Target, a DUF2487 domain-containing protein from Bacillaceae: MRFRTEDTDTYLQSRDYVDTAIVPLVKVSLTADIKSTIQATEFTTILSEEMERQFRGRVMLFPPFSYNDTESAEAKRERLQIWQTELGDAGFHYIVLLTSDANWKQDEQTLEPLQLVYVPSIALEYIEQKNRKKVMDDQMQQILPLITGLWQKKR

Starting design, an 81-residue minibinder: MKKRLKKKMDLLEDFGASKFAKIFDEDVDDAAKELAEAYNYFKKNGLEDITAEEFLDFLKFLGYDVDEELIKKFKEEVKEN

In silico complex, binder last:
């Protein structure tokens, strides 16, 4: 399910089963790396949409968590803790943070119980349209065990 | 609704949620055959009374795009089996 009005009735009828949140982490940078930052955001967005599609019925894709170059790692973690509490209270027992920003990996343990899933970005504009599905399928093969592994842990 | 929906969700996970989603990436003939396999999996594994219509309603509930051509071919596949 996605965070949009057309999914609202389905979500309200199935809240007991929608226990997994996907929150994309997207960096906004207006510095020398603008193009690469936009490419990473686009890749993360498309990948998050494919994650929702492959796990429909249990997963909700949320609007991205956006941050800039000046926000400290501590400030970002504090904002995520607020979201963790609200999502947990709503019944999202598994919260996946999807990102192409490798800086999140440095302090990954401080994000627990939020689950970080890091995937290096791929510049999709350099890939022929007909091949983009195969590229995304390959990324999903790496992600699927991480997600199903979360659900095999009892909560 | 809760028990029956839970059983359908559990069978979807047992079948393989990713495998199931990829059915809709195939052409309509192959998709219909694989949906029939998934439907028969549901019947064999604890929903023996599930109808084709209930299975289709479950797909629509999940948000899959199930057009009239796919519905027709799916029903033909399960009728032949």
């Amino acid at each position: 399910m996605r965070f949009r009005t057309e999914d609202t009735d389905t979500y309200l009828q199935s809240r007991d089963y929608v226990d997994t949140a996907i929150v994309p982490l997207v960096k906004v940078s207006l510095t020398a790396d603008i193009k690469s930052t936009i490419q990473a955001t686009e890749f993360t967005t498309i990948l998050s949409e494919e994650m929702e599609r492959q796990f429909r019925g249990r997963v909700m894709l949320f609007p991205p968590f956006s941050y800039n170059d000046t926000e400290s790692a501590e400030a970002k973690r504090e904002r995520l803790q607020i979201w963790q509490t609200e999502l947990g209270d709503a019944g999202f027992h598994y919260i996946v943070l999807l990102t192409s920003d490798a800086n999140w990996k440095q302090d990954e343990q401080t994000l627990e119980p939020l689950q970080l899933v890091y995937v290096p970005s791929i510049a999709l504009e350099y890939i022929e349209q007909k091949n983009r599905k195969k590229v995304m399928d390959d990324q999903m093969q790496q992600i699927l065990p991480l997600i199903t592994g979360l659900w095999q842990k009892k909560r | 609704m809760k028990k029956r929906l839970k059983k359908k969700m559990d069978l979807l996970e047992d079948f393989g949620a990713s495998k199931f989603a990829k059915i809709f990436d195939e052409d309509v003939d192959d998709a219909a055959k694989e949906l029939a396999e998934a439907y028969n999996y549901f019947k064999k594994n604890g929903l023996e009374d599930i109808t084709a219509e209930e299975f289709l309603d479950f797909l629509k509930f999940l948000g899959y795009d199930v057009d009239e051509e796919l519905i027709k071919k799916f029903k033909e596949e399960v009728k032949e089996n």

All structures and binding outcomes here were computed, with no affinity measurements behind them.

## Round 1

p.Ser18Phe/p.Ala21Ile ranked worse than the starting design. Both mutations put larger hydrophobic side chains on the binder's helix 2. Neither design could be placed reliably on the target, so contacts could not explain the difference.

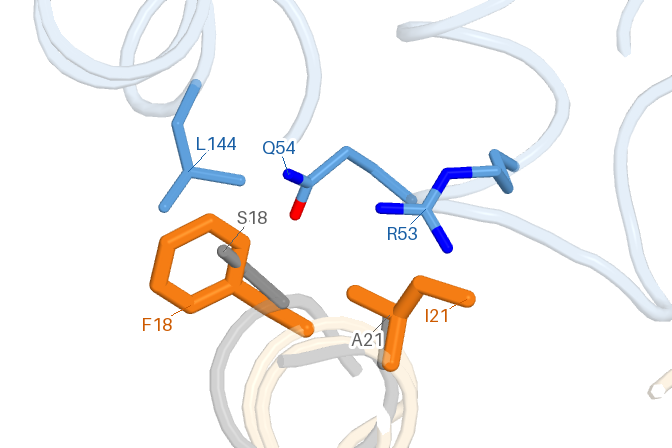
p.Ser18Phe/p.Ala21Ile with target Arg53, Gln54 and Leu144; in close-ups, old side chains are gray, new ones orange and target residues blue. These views use one predicted model apiece and draw its polar contacts as dashes; the text follows the consensus of the predictions, so the two can differ.

## Round 2

With p.Leu62Asp/p.Tyr64Glu, predicted affinity decreased. Acids replaced a leucine in helix 4 and a tyrosine in the following loop. Again there was no dependable binding mode to interpret, and the starting design remained the current lead.

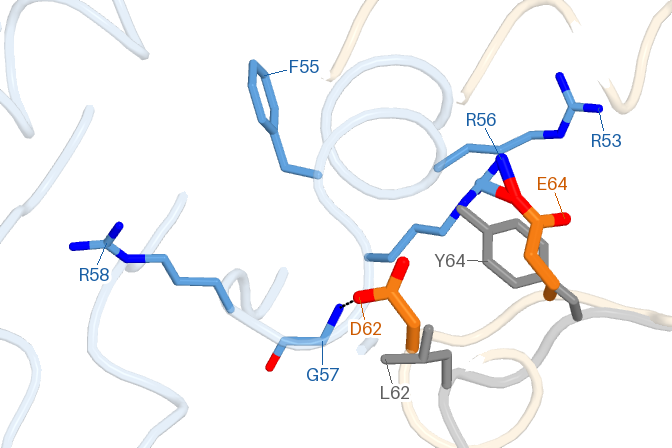
p.Leu62Asp/p.Tyr64Glu with target Arg53, Phe55, Arg56, Gly57 and Arg58.

## Round 3

p.Met9Leu/p.Ala17Pro came out far ahead in the prediction and became the current lead. A well-defined complex appeared: binder Leu9, in helix 1, lay against target Tyr17 and made a backbone hydrogen bond to it, while binder Pro17, in helix 2, rested on target Phe55. Compact, less flexible hydrophobic residues may have suited these aromatic surfaces, though neither mutation was tested alone.

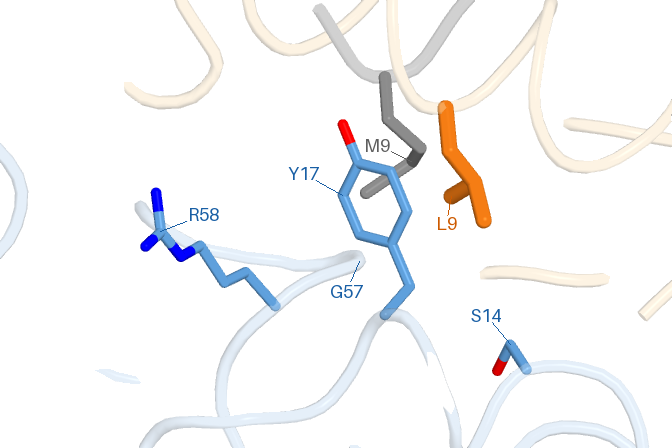
p.Met9Leu with target Ser14, Tyr17, Gly57 and Arg58.

## Round 4

p.Phe61Leu/p.Leu62Ala, in helix 4, was predicted to destabilize the complex severely. Binder Phe61 had packed against target Thr10 and Gln13, with a backbone hydrogen bond to Thr10, whereas binder Leu62 only grazed target Arg56 and Gly57. The variant had no reliable placement, plausibly because the smaller side chains covered too little surface.

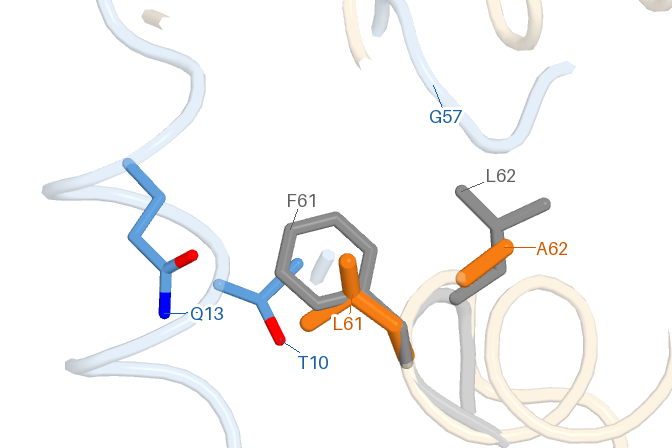
p.Phe61Leu/p.Leu62Ala laid onto the earlier design's pose, with target Thr10, Gln13 and Gly57.

## Round 5

p.Pro17Trp was predicted to boost binding and was carried forward. Where the helix 2 proline had touched only target Phe55, the broad indole also reached target Tyr17, Arg56, Gly57 and Arg58. This wider coverage apparently outweighed the packing lost between binder Ser18 and target Leu144, and between binder Ala21 and target Arg53.

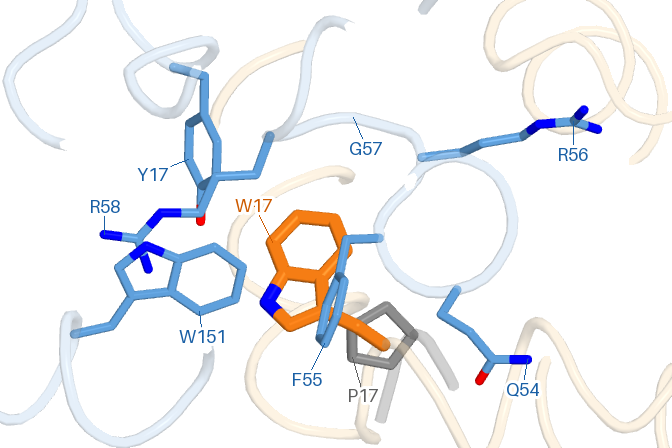
p.Pro17Trp with target Tyr17, Gln54, Phe55, Arg56, Gly57, Arg58 and Trp151.

## Round 6

Predicted affinity decreased sharply with p.Leu9Ile/p.Phe61Leu. The binding mode became uncertain once binder Leu9, on target Tyr17, and Phe61, on target Thr10 and Gln13, were replaced. Isoleucine's β-branch may have fitted helix 1 poorly, or leucine may have been a poor substitute for the flat ring.

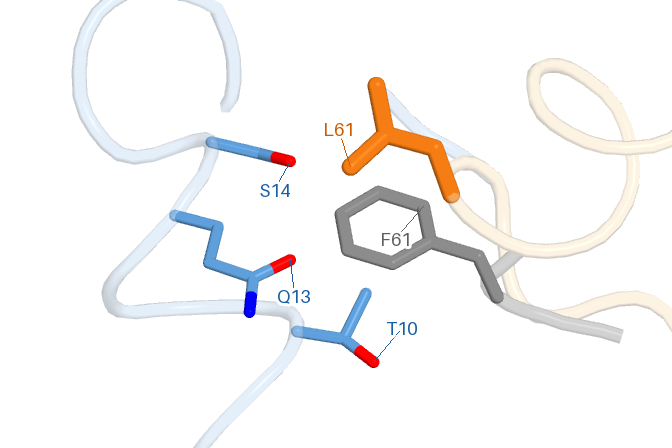
p.Phe61Leu with target Thr10, Gln13 and Ser14.

## Round 7

p.Glu13Phe, in helix 1, ranked far worse than the current lead. Binder Glu13 had hydrogen-bonded to target Tyr17 and formed a salt bridge with target Arg58. Phenylalanine could do neither and only brushed those residues, perhaps because binder Trp17 already occupied the neighboring surface.

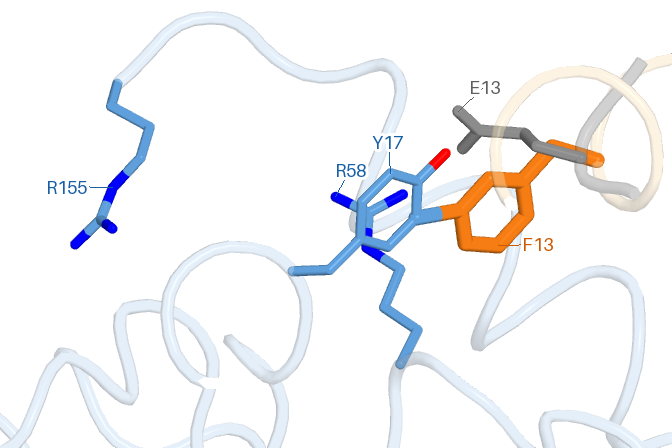
p.Glu13Phe with target Tyr17, Arg58 and Arg155.

## Round 8

p.Lys6Tyr/p.Phe61Val fell far behind in the prediction. Binder Lys6, in helix 1, had only light contact with target Tyr17, while Phe61 had lain across target Thr10 and Gln13. No convincing complex remained. Valine's short reach was a plausible cause, although the added tyrosine could have contributed.

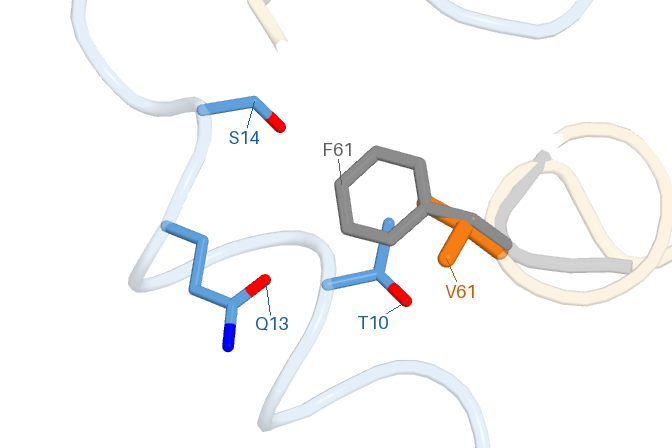
p.Phe61Val with target Thr10, Gln13 and Ser14.

## Round 9

p.Phe61Met/p.Tyr64Asn was predicted to diminish binding greatly. Besides the Phe61 ring, this removed binder Tyr64, a loop residue that had packed against target Arg56 and hydrogen-bonded to the backbone of target Arg53. The variant lacked a settled position, suggesting that flexible methionine, short asparagine or both were inadequate replacements for aromatic rings.

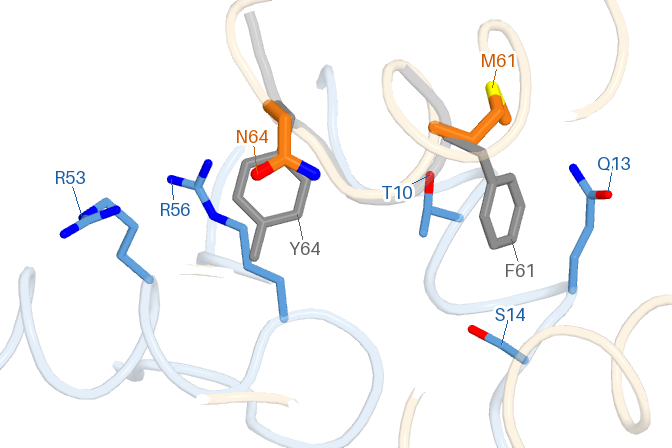
p.Phe61Met/p.Tyr64Asn laid onto the earlier design's pose, with target Thr10, Gln13, Ser14, Arg53 and Arg56.

## Round 10

On its own, p.Tyr64Val caused a large decrease in predicted affinity and left the binding mode unresolved. Valine offered neither a ring to lie along target Arg56 nor a hydroxyl for the Arg53 backbone. Hydrophobicity alone thus seemed insufficient at this loop position.

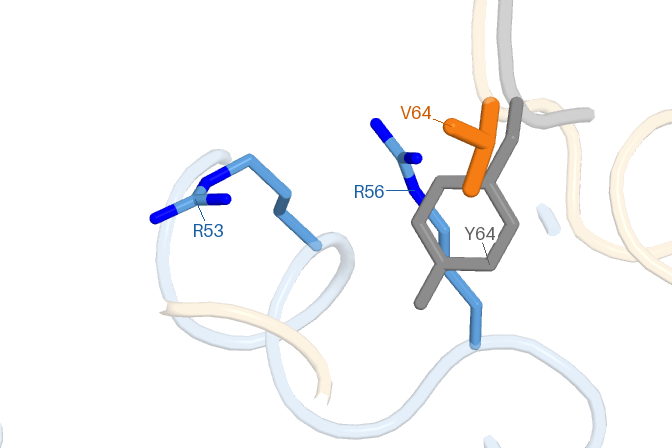
p.Tyr64Val with target Arg53 and Arg56.

## Round 11

p.Gly63Ala/p.Tyr64Trp ranked much worse. Binder Gly63 had made a backbone hydrogen bond to target Arg56, beside the Tyr64 contacts, and the variant could not be placed reliably. Alanine may have strained a loop shape that glycine allowed, or tryptophan may have lacked tyrosine's fit and hydrogen-bonding geometry.

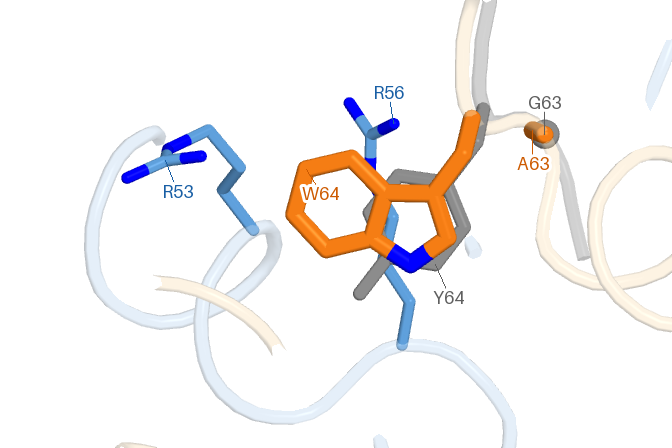
p.Gly63Ala/p.Tyr64Trp with target Arg53 and Arg56.

## Round 12

p.Asp30Lys left predicted affinity essentially unchanged and was not kept. Neither side chain at this helix 3 position made lasting contact with the target, which probably explained why even a charge reversal was tolerated.

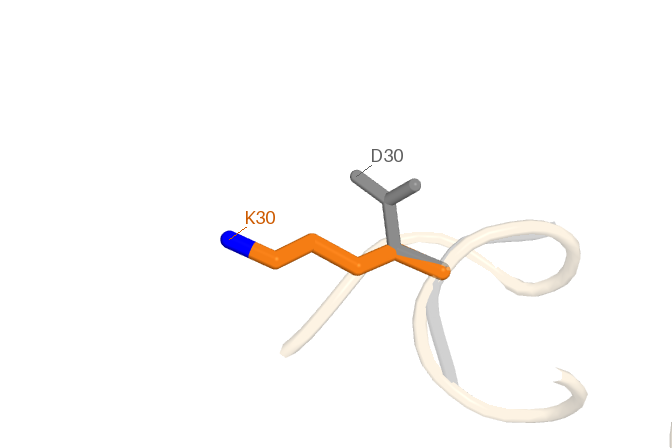
p.Asp30Lys, with no target residue close enough to draw.

## Round 13

p.Lys60Ile ranked about level with the current lead, which stayed in place. Although next to binder Phe61 in helix 4, neither lysine nor isoleucine engaged the target consistently, so the added hydrophobic surface apparently had nothing to bury against.

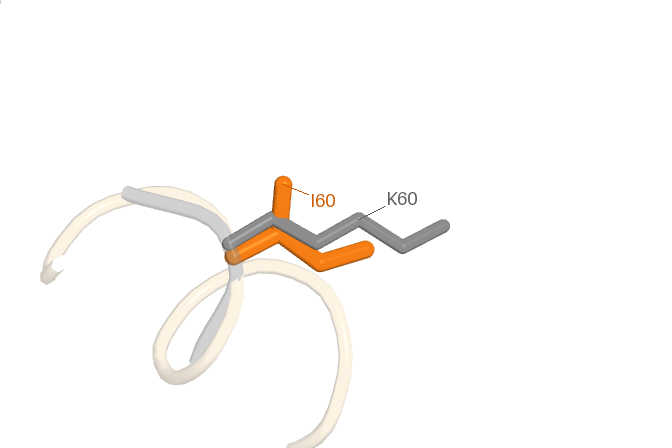
p.Lys60Ile, with no target residue near enough to show.

## Round 14

p.Ala21Phe was predicted to destabilize the complex strongly. Binder Ala21, in helix 2, had sat against target Gln54 and made a backbone hydrogen bond to target Arg53. With phenylalanine the placement became unreliable, probably because such a close approach left no room for a ring.

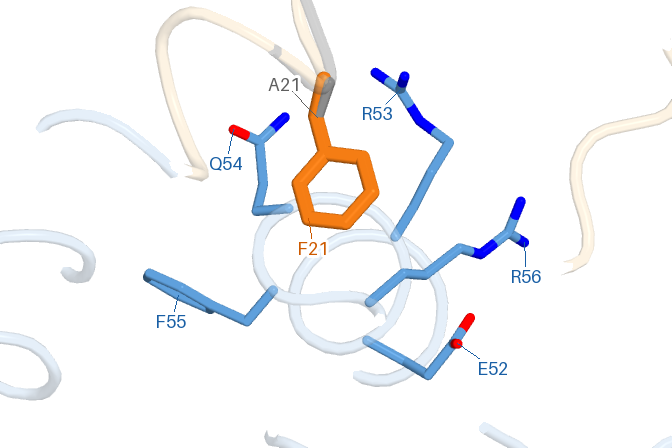
p.Ala21Phe laid onto the earlier design's pose, with target Glu52, Arg53, Gln54, Phe55 and Arg56.

## Round 15

p.Met1Val/p.Asp25Glu came out far behind in the prediction. The binder's N-terminal Met1 had rested on target Ser14 and Tyr17. Binder Asp25, in helix 2, had formed salt bridges with target Arg53 and Lys133 while lying near the acidic target residues Glu50 and Asp137. The variant had no clear binding mode. Valine may have been too short, or the longer glutamate may have shifted its charge toward those acids.

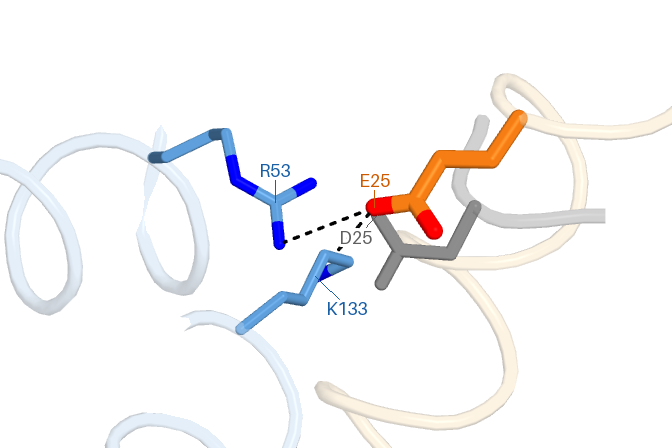
p.Asp25Glu with target Arg53 and Lys133.

## Round 16

With p.Glu13Phe/p.Trp17Pro, predicted affinity increased, and this design became the current lead. Binder Phe13 gave up the glutamate's hydrogen bond and salt bridge but packed against target Tyr17, Phe55, Arg56, Gly57, Arg58 and Trp151, largely the surface tryptophan had covered. Binder Pro17 returned to target Phe55, and binder Leu5 and Ser18 gained packing against target Ser14 and Leu144, respectively.

The same phenylalanine had ranked far worse alongside Trp17 in round 7. The likely explanation was that this patch had room for one large ring, and proline left the space free.

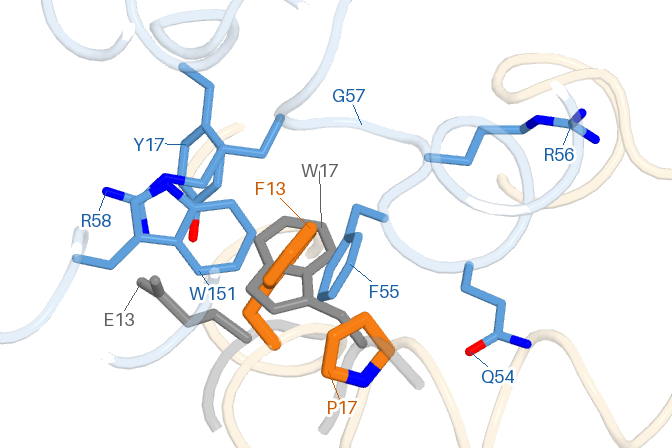
p.Glu13Phe/p.Trp17Pro with target Tyr17, Gln54, Phe55, Arg56, Gly57, Arg58 and Trp151.

## Round 17

p.Lys3Glu/p.Asp67Thr made no appreciable difference to predicted binding and was dropped. Binder position 3, in helix 1, and position 67, in a loop, had no persistent target contacts before or after, so their charges probably mattered little.

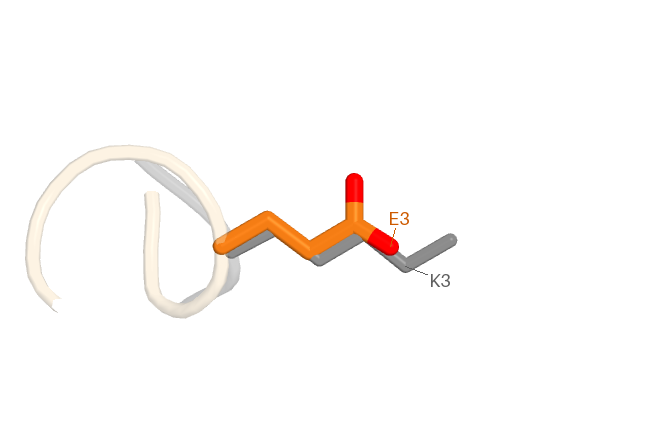
p.Lys3Glu, with no target residue close enough to draw.

## Round 18

p.Lys60Ile/p.Asp67Thr roughly tied with the current lead in the prediction and was not adopted. Neither the helix 4 position nor the loop position held a contact with the target. Binder Tyr64 lost its hydrogen bond to the target Arg53 backbone, hinting that this bond was not the tyrosine's whole contribution.

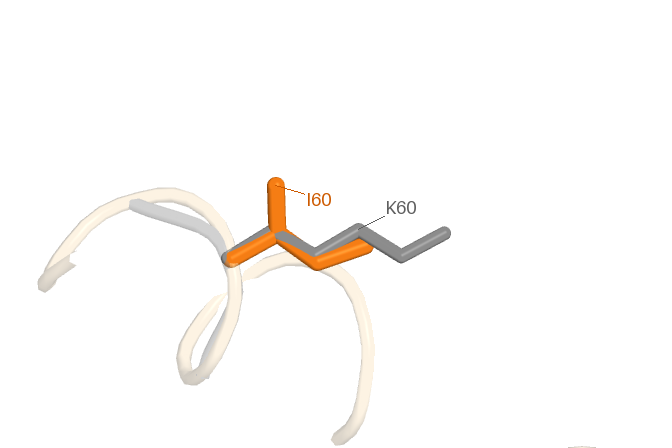
p.Lys60Ile, with no target residue within drawing range.

## The final design

The best design came from round 16. It carried p.Met9Leu/p.Glu13Phe/p.Ala17Pro, ranked far better than the start and had a confidently predicted interface.

Final sequence: MKKRLKKKLDLLFDFGPSKFAKIFDEDVDDAAKELAEAYNYFKKNGLEDITAEEFLDFLKFLGYDVDEELIKKFKEEVKEN

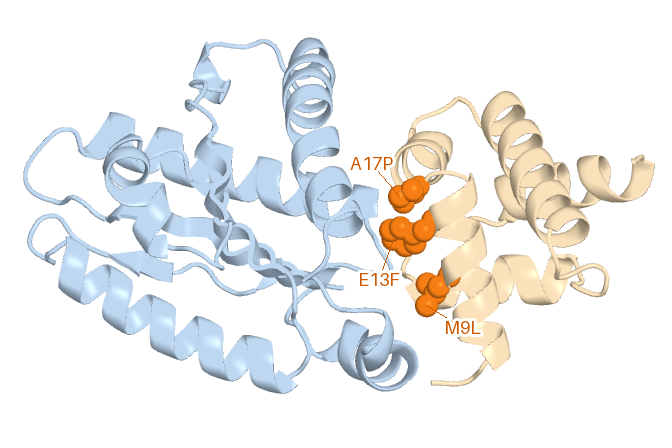
The whole final complex, with the target pale blue, the binder pale orange and side chains that differ from the start as orange spheres.

The predictions favored a single large aromatic residue on the patch formed by target Tyr17, Phe55 to Arg58 and Trp151. Binder Phe13 served best, supported by Leu9 on target Tyr17 and a compact Pro17 on target Phe55. Combining Phe13 with Trp17 was strongly disfavored.

Around that center, they favored keeping binder Tyr64 against target Arg56 and a small Ala21 against target Gln54; shrinking the first or enlarging the second was very costly. They also supported retaining binder Phe61 on target Thr10 and Gln13, the flexible Gly63, the long Met1 on target Ser14 and Tyr17, and the short, acidic Asp25 beside target Arg53 and Lys133, although these were only ever changed alongside another residue. The mutations tried at binder positions 3, 30, 60 and 67, which had no lasting target contacts, offered no predicted gain.